# Side-chain chemistry at a helical face of an SCF ubiquitin ligase subunit

A surface that mixes hydrophobic and charged side chains poses a double problem: a binder must cover the oily parts without stranding the charges beside them. The target here, a subunit of the SCF E3 ubiquitin ligase complex, presented such a surface to a 94-residue minibinder. All structures and changes in binding were computed, and none was measured.

Target sequence: MASASGSGAATGGGKVTLTTSDAENFVVERDVANRSVLIRNMLEDVGESDQPIPLPNVSANVLKKVLEWCEHHKKDPEPIAEDLDDNRRKTTEISDWDAKFIQVDQEMLFEIILAANYLDIKPLLDVGCKTVANMIKGKQPEEIRKL

Starting binder: GDEEDEFTRRFEEIARKFLEQLKPPKKSKKLQRFVKKFLRFLEKRIRRYKREKKRYGLKEDYREYAEELLKQASQILSRILEYLEEEYEEEDDQ

In silico complex, binder last:
Amino acid sequence: MASASGSGAATGGGKVTLTTSDAENFVVERDVANRSVLIRNMLEDVGESDQPIPLPNVSANVLKKVLEWCEHHKKDPEPIAEDLDDNRRKTTEISDWDAKFIQVDQEMLFEIILAANYLDIKPLLDVGCKTVANMIKGKQPEEIRKL
Amino acid sequence: GDEEDEFTRRFEEIARKFLEQLKPPKKSKKLQRFVKKFLRFLEKRIRRYKREKKRYGLKEDYREYAEELLKQASQILSRILEYLEEEYEEEDDQ
């Protein structure tokens, strides 16, 4: 039973503690934290340390929102670079879940965009930037007509 | 202060270069308004960060934090314009 030798099935083995700029701690599963390339790289550098990962540029209320997105998307496949550039560039559609997620006031929208860029969460950054681009163009009715 | 005025000028320069570089002059009021609002939001974060670090005596990080925000402003504006440019516009026909 080598597959049961406690690698992926162990409880507690996948938790990461993140500390915000306002000193709040968030304990999340590793696959949630791994949606951020910045956090993933920090975890690889420290190895199996239980020490909190400091996020000095992200406040607790913003991180909570970002982690909500990461939790929903924690099983998403890694994007394939360059293979999808045409399809991704051509669509500005945002999934129904992401659209509801990003229905926030303008200040929180800016916070999410800034945090996603800092944390290197490209799909979330794209949701924010697409939302801004659509607001600038005024094309929201087109996407609503797609029932 | 003087440091805040420096970063304000640098944010304004980023905005000017950005609006001039990516479009032949199609002056979109909505785009200009967005850029102003976004840069004012970043300036407000720098002021807040400065106040919090001064309260705790951690002044060394202030300048590095501001430089990082300037870099991120350029990256984010470029990404937004990529979506504005790629779309195309058959619908703008009225």

The binder's second helix lay against target Phe110, Leu114 and Ile136, near the acidic Glu107 and Glu111. Its third helix ran from target Asn117 past Asp126, Cys129 and Val132. Each candidate carried several binder swaps and was compared with the parent sequence, the best design up to that point. Below, Asn57, Lys90, Thr91, Thr92 and residues numbered above 100 belong to the target, and all others to the binder.

## Around target Leu114 and the ends of the site

The first candidate combined Leu31 to Lys, Gln72 to Arg and Ile80 to Val, and predicted binding was reduced. Lys31 still met target Ile136, Arg72 added a hydrogen bond to the Asn117 backbone, and Val80 reached Ala133. These contacts did not explain the decline, although placing a charge beside hydrophobic Ile136 may have carried a cost.

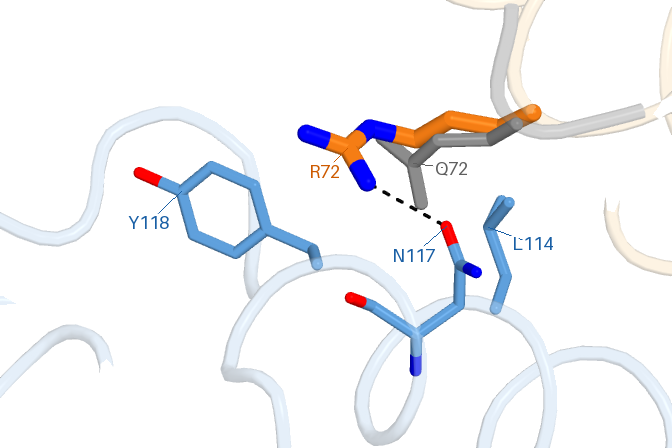
Gln72 to Arg beside target Leu114, Asn117 and Tyr118, with the old side chain gray, the new one orange and target residues blue. Throughout, dashed lines are the polar contacts of just the one model drawn; some don't hold up in repeat predictions, and the text doesn't count them.

Arg45 to Ser, Tyr65 to Thr and Leu69 to Thr were together predicted to be severely damaging, and the binder could not be placed reliably. Arg45 had formed a salt bridge with target Glu111, Tyr65 had touched Asn57, and Leu69 had covered Leu114. Shortening these neighbors together probably left this region poorly filled.

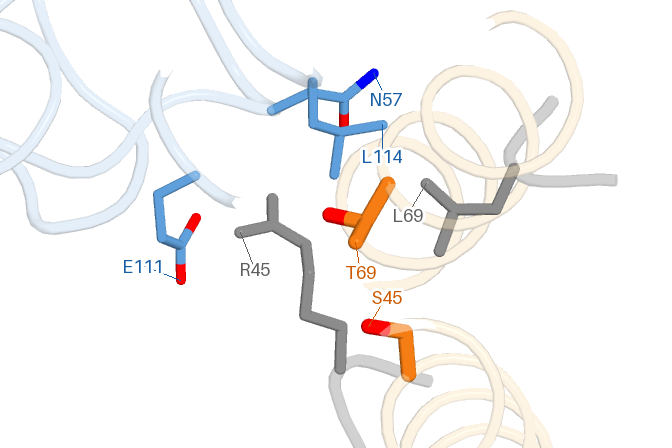
Arg45 to Ser and Leu69 to Thr, overlaid on the parent pose, near target Asn57, Glu111 and Leu114.

With Ile14 to Gln, Arg45 to Lys, Ile80 to Leu and Glu87 to Asp, predicted binding was essentially unchanged, and the parent sequence stayed. Lys45 preserved the salt bridge to target Glu111, Asp87 preserved that to Lys137, and Leu80 exchanged Cys129 for Ala133 while remaining on Val132. Position 14 lay outside the interface. The contacting swaps conserved charge or hydrophobicity, which may explain the tolerance.

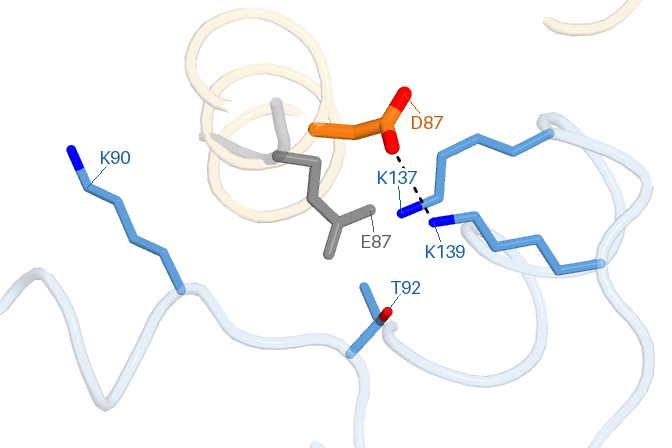
Glu87 to Asp near target Lys90, Thr92, Lys137 and Lys139.

A candidate bearing Lys30 to Phe, Lys37 to Tyr and Tyr83 to Gln was expected to be a weaker binder. Phe30 left target Ile136 for Pro141, Tyr37 added Gln106 to its contact with Phe110, and Gln83 lost the tyrosine's hydrogen bond to Asp126. No single change could be held responsible.

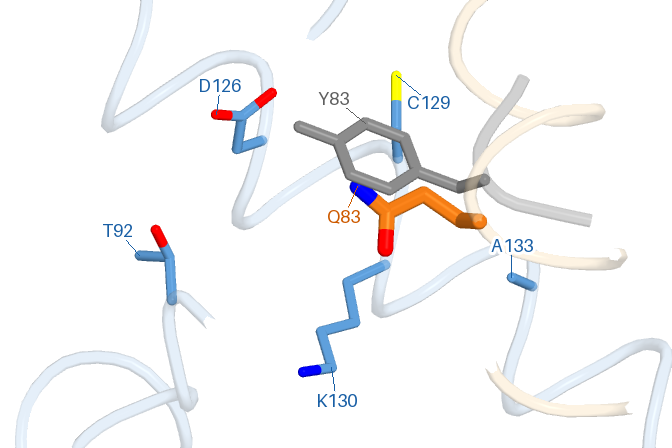
Tyr83 to Gln beside target Asp126, Cys129 and Lys130.

## Target Phe110 and the neighboring polar residues

Predicted affinity rose with Lys30 to Arg, Phe41 to Tyr, Arg45 to Gln and Glu86 to Pro. Tyr41 kept its ring against target Phe110 and gained a hydrogen bond to Glu111, while Gln45 gave up the arginine's salt bridge to that residue. Arg30 remained on Ile136, and Pro86 only grazed Lys90. Tyrosine plausibly suited this boundary between oily and acidic surface, but its contribution was not isolated. This candidate became the parent sequence.

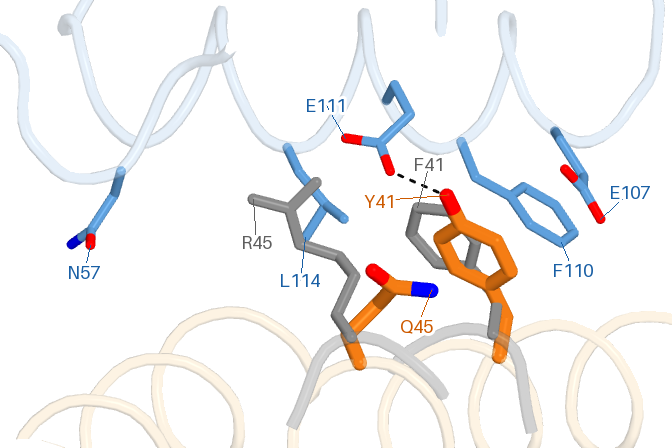
Phe41 to Tyr and Arg45 to Gln near target Glu107, Phe110, Glu111 and Leu114.

Lys37 to Arg, Phe38 to His, Gln75 to Arg and Arg79 to Tyr sharply reduced predicted binding, leaving no dependable model of the complex. Lys37 had been marginal, but Phe38 had rested on target Phe110, Gln75 had hydrogen-bonded to Asn117, and Arg79 had paired with Asp126. The more polar histidine may have been a poor partner for Phe110.

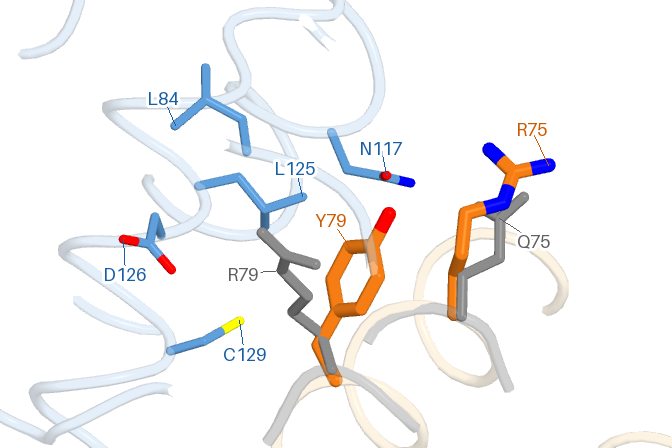
Arg79 to Tyr and Gln75 to Arg near target Asn117, Leu125, Asp126 and Cys129.

Phe34 to Val, Lys37 to Leu, Tyr41 to Asp and Leu69 to Phe also brought a steep fall in predicted affinity, with the binder's placement uncertain. Phe34 had spanned target Phe110, Val132 and Ile136, whereas positions 37 and 69 had made only slight contact. Valine probably covered too little of that patch, and Asp41 may have been repelled by Glu107 and Glu111.

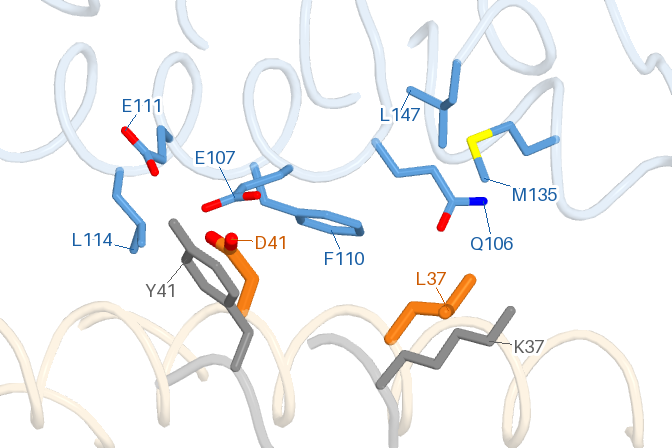
Tyr41 to Asp and Lys37 to Leu near target Gln106, Glu107, Phe110 and Glu111.

The combination of Tyr41 to Ser, Arg79 to Ala and Ile80 to Val was predicted to be tolerated, though it did not replace the parent sequence. Ser41 lost the hydrogen bond to target Glu111, Ala79 lost the salt bridge to Asp126, and Val80 retained Cys129 and Val132. Binder Arg48 now paired with Glu111, perhaps compensating. Neither lost bond appeared indispensable.

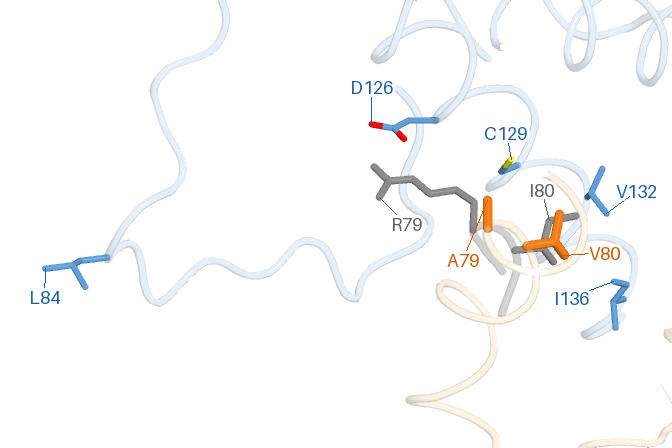
Ile80 to Val and Arg79 to Ala near target Asp126, Cys129 and Val132.

Phe38 to Tyr, Gln72 to Phe and Glu87 to Asp yielded a weaker predicted binder. Tyr38 stayed on target Phe110, and Asp87 kept Lys137 but lost Lys139. Phe72 lay against Ile113, Leu114 and Asn117 but could not reproduce the glutamine's hydrogen bonds to Asn117 and the Tyr118 backbone. Binder Gln75 and Ile76 also lost contact with Asn117, suggesting that the ring disturbed this polar corner.

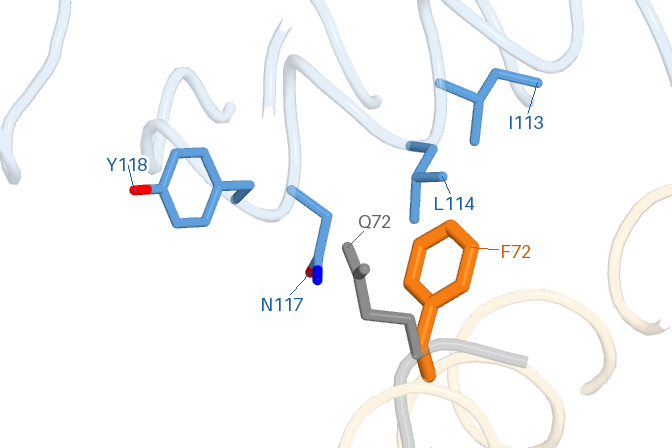
Gln72 to Phe among target Ile113, Leu114, Asn117 and Tyr118.

## The surface around target Val132 and Cys129

Lys27 to Arg, Phe34 to Trp and Ile80 to Leu were jointly predicted to be advantageous. Trp34 bridged target Phe110 and Val132, relinquishing Ile136, while Leu80 added Ala133 to the isoleucine's contacts with Cys129 and Val132. Arg27 had no lasting target contact. The larger ring and reshaped aliphatic chain may have filled this patch better, although Leu80 had earlier appeared in a neutral candidate. All three swaps passed into the new parent sequence.

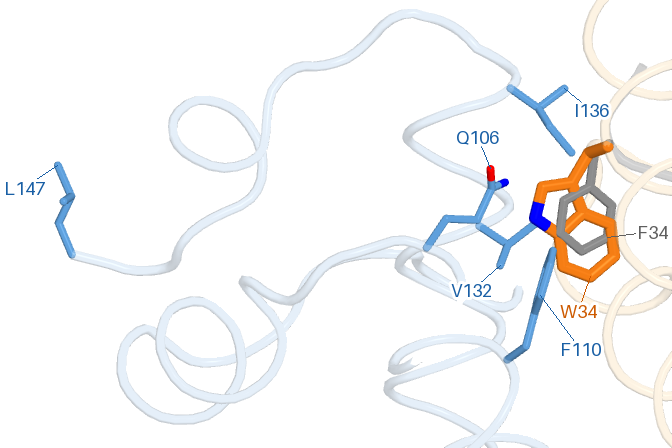
Phe34 to Trp near target Phe110, Val132 and Ile136.

Predicted binding was greatly reduced by Arg30 to Tyr, Phe38 to Tyr, Leu80 to Glu and Leu84 to Met, and no reliable complex emerged. The original residues had covered target Ile136, Phe110, Val132 and Ala133, respectively. Burying a carboxylate at position 80 seemed the likeliest difficulty, since such a site offers little to replace the water it would shed.

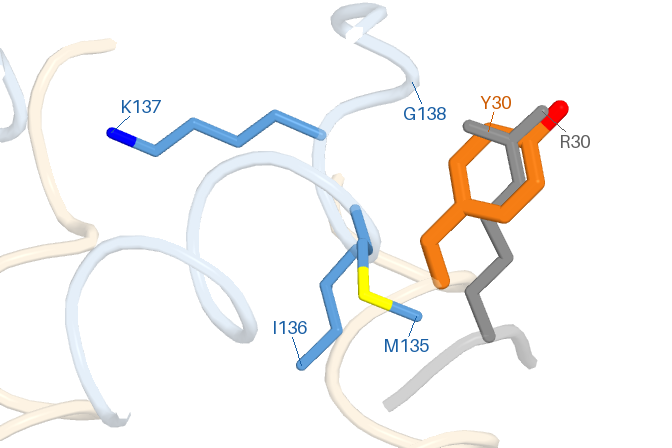
Arg30 to Tyr, overlaid on the parent pose, near target Met135, Ile136 and Lys137.

Tyr83 to Ile, Glu85 to Leu and Glu87 to Ser left predicted affinity about level, and the parent sequence was retained. Ile83 stayed against target Cys129 and Lys130 but lost Lys90, Thr92 and the hydrogen bond to Asp126. Positions 85 and 87 made no persistent contact before or after. Nonpolar contact at position 83 therefore seemed sufficient.

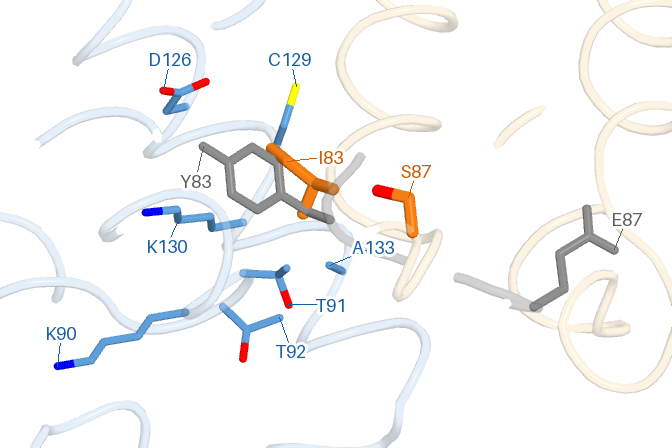
Tyr83 to Ile and Glu87 to Ser near target Lys90, Asp126, Cys129 and Lys130.

Lys37 to Asp, Tyr41 to Phe, Lys71 to Arg and Tyr83 to Ile were likewise predicted to be tolerated, without being adopted. Asp37 gained a hydrogen bond to target Gln106, Arg71 stayed clear of the interface, and Ile83 behaved as before. Phe41 lost its hydrogen bond to Glu111 but reached Leu114, and binder Arg48 again paired with Glu111. That glutamate apparently accepted alternative partners.

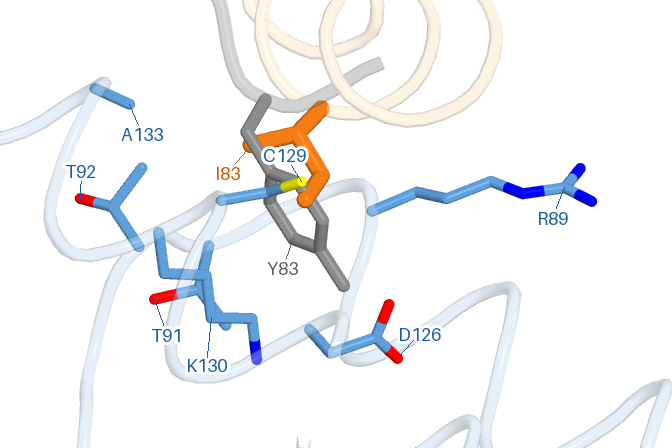
Tyr83 to Ile beside target Asp126, Cys129 and Lys130.

## The rim near target Asp126 and the adjoining hydrophobic face

A candidate with Tyr41 to Lys, Leu42 to Phe, Glu82 to Met and Tyr83 to Arg was expected to be a much weaker binder. Lys41 formed a salt bridge with target Glu107 but lost Glu111, and Phe42 remained on Leu114. Met82 forfeited the salt bridge to Lys90, while Arg83 paired with Asp126 but approached the similarly charged Lys130. The new ion pairs evidently did not offset the costs, which may have included that repulsion.

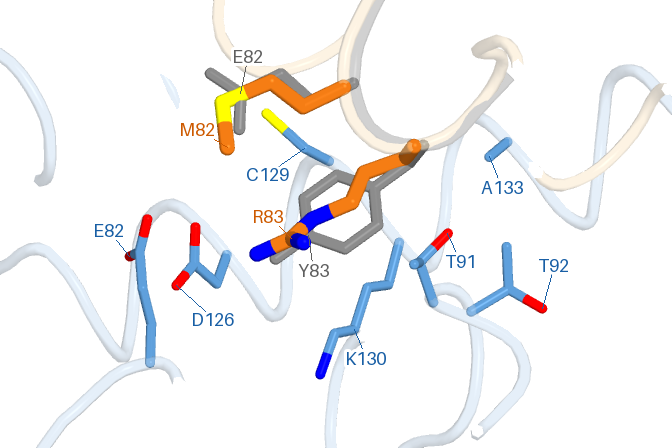
Tyr83 to Arg and Glu82 to Met near target Thr91, Asp126 and Lys130.

Predicted affinity fell steeply with Tyr65 to Phe, Arg79 to Lys and Leu80 to Asp, and the binding arrangement became uncertain. Tyr65 had touched target Asn57 and Arg79 had paired with Asp126, but both swaps were conservative. Asp80 was the stronger suspect, because it again put an acid where leucine had covered Cys129, Val132 and Ala133.

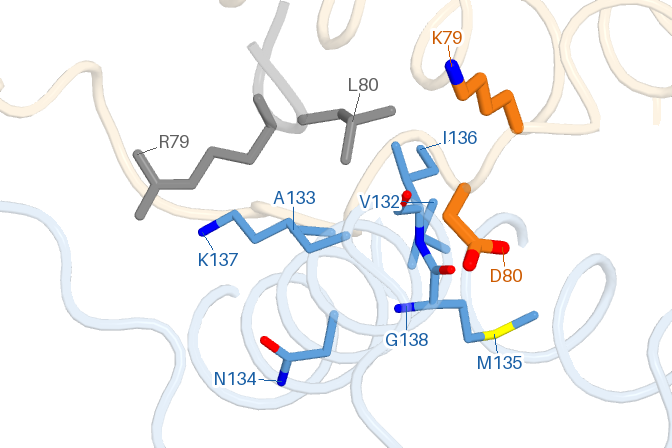
Arg79 to Lys and Leu80 to Asp, overlaid on the parent pose, with target Val132, Ala133 and Ile136.

Gln72 to Glu, Gln75 to Asn, Leu80 to Phe and Tyr83 to His were predicted to be highly damaging. The binder shifted, Glu72 lost the hydrogen bond to the target Leu114 backbone, and Asn75 lost that to Asn117. His83 still bonded to Asp126, and Phe80 extended to Ile136. The bulkier ring may have displaced the helix, or the polar losses may have loosened it.

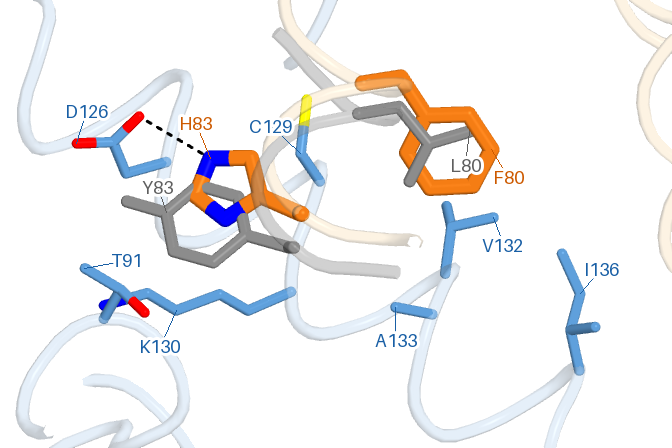
Tyr83 to His and Leu80 to Phe near target Asp126, Cys129, Val132 and Ile136.

Phe38 to Glu, Gln72 to Asn, Arg79 to Glu and Glu82 to Asp caused a large drop in predicted binding, with no trustworthy placement. Glu38 put a charge where a ring had covered target Phe110 and Leu114, and Glu79 replaced the partner of Asp126 with a like charge. The shorter residues at 72 and 82 may also have fallen short of Leu114 and Lys90.

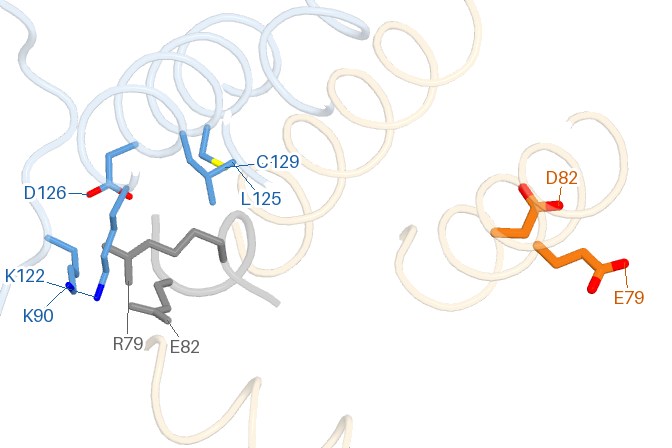
Arg79 to Glu and Glu82 to Asp, overlaid on the parent pose, near target Lys90, Lys122 and Asp126.

With Trp34 to Leu, Leu84 to Phe and Glu85 to Asn, predicted binding was reduced. Leu34 still touched target Phe110 and Val132 and added Gln106, Phe84 remained on Ala133, and Asn85 made no steady contact. Nearby, binder Leu80 lost Ala133 and Tyr83 loosened from Thr92 and Asp126. Either the smaller residue at 34 or the larger one at 84 could have impaired the fit.

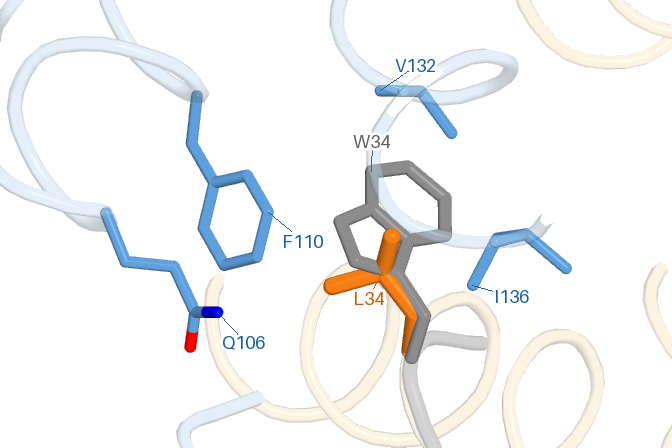
Trp34 to Leu near target Gln106, Phe110, Val132 and Ile136.

## What the target asked of a binder

The best design carried Arg27, Arg30, Trp34, Tyr41, Gln45, Leu80 and Pro86. Its interface was modelled with confidence, and it was expected to be a far stronger binder than the starting design.

Final binder: GDEEDEFTRRFEEIARKFLEQLKPPKRSKRLQRWVKKFLRYLEKQIRRYKREKKRYGLKEDYREYAEELLKQASQILSRLLEYLEPEYEEEDDQ

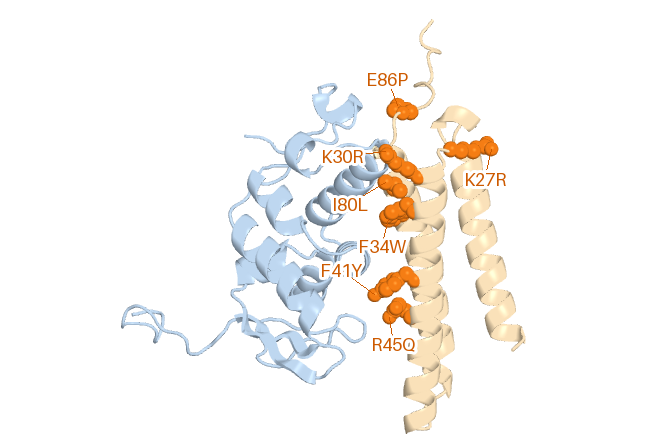
The final complex, with the target pale blue, the binder pale orange and side chains differing from the start shown as orange spheres.

Because swaps came in groups, each positional preference remained an inference. The predictions favored a hydrophobic center: a large aromatic residue at binder position 34 across target Phe110 and Val132, phenylalanine at 38 against Phe110 and Leu114, and a medium aliphatic residue such as leucine at 80 over Cys129, Val132 and Ala133. Binder Leu31, Leu42, Ile76 and Leu84 completed this surface. Glutamine was favored at 72 and 75, near target Asn117, where every replacement belonged to a weaker predicted binder.

The rim was more permissive, accepting tyrosine, phenylalanine or serine at 41, arginine or alanine at 79, and tyrosine or isoleucine at 83. The predictions argued against acids at 38 or 80, added polarity at 38, smaller aliphatic residues at 34, and charges placed beside like charges on the target. Extra salt bridges at the rim did not by themselves ensure better predicted binding.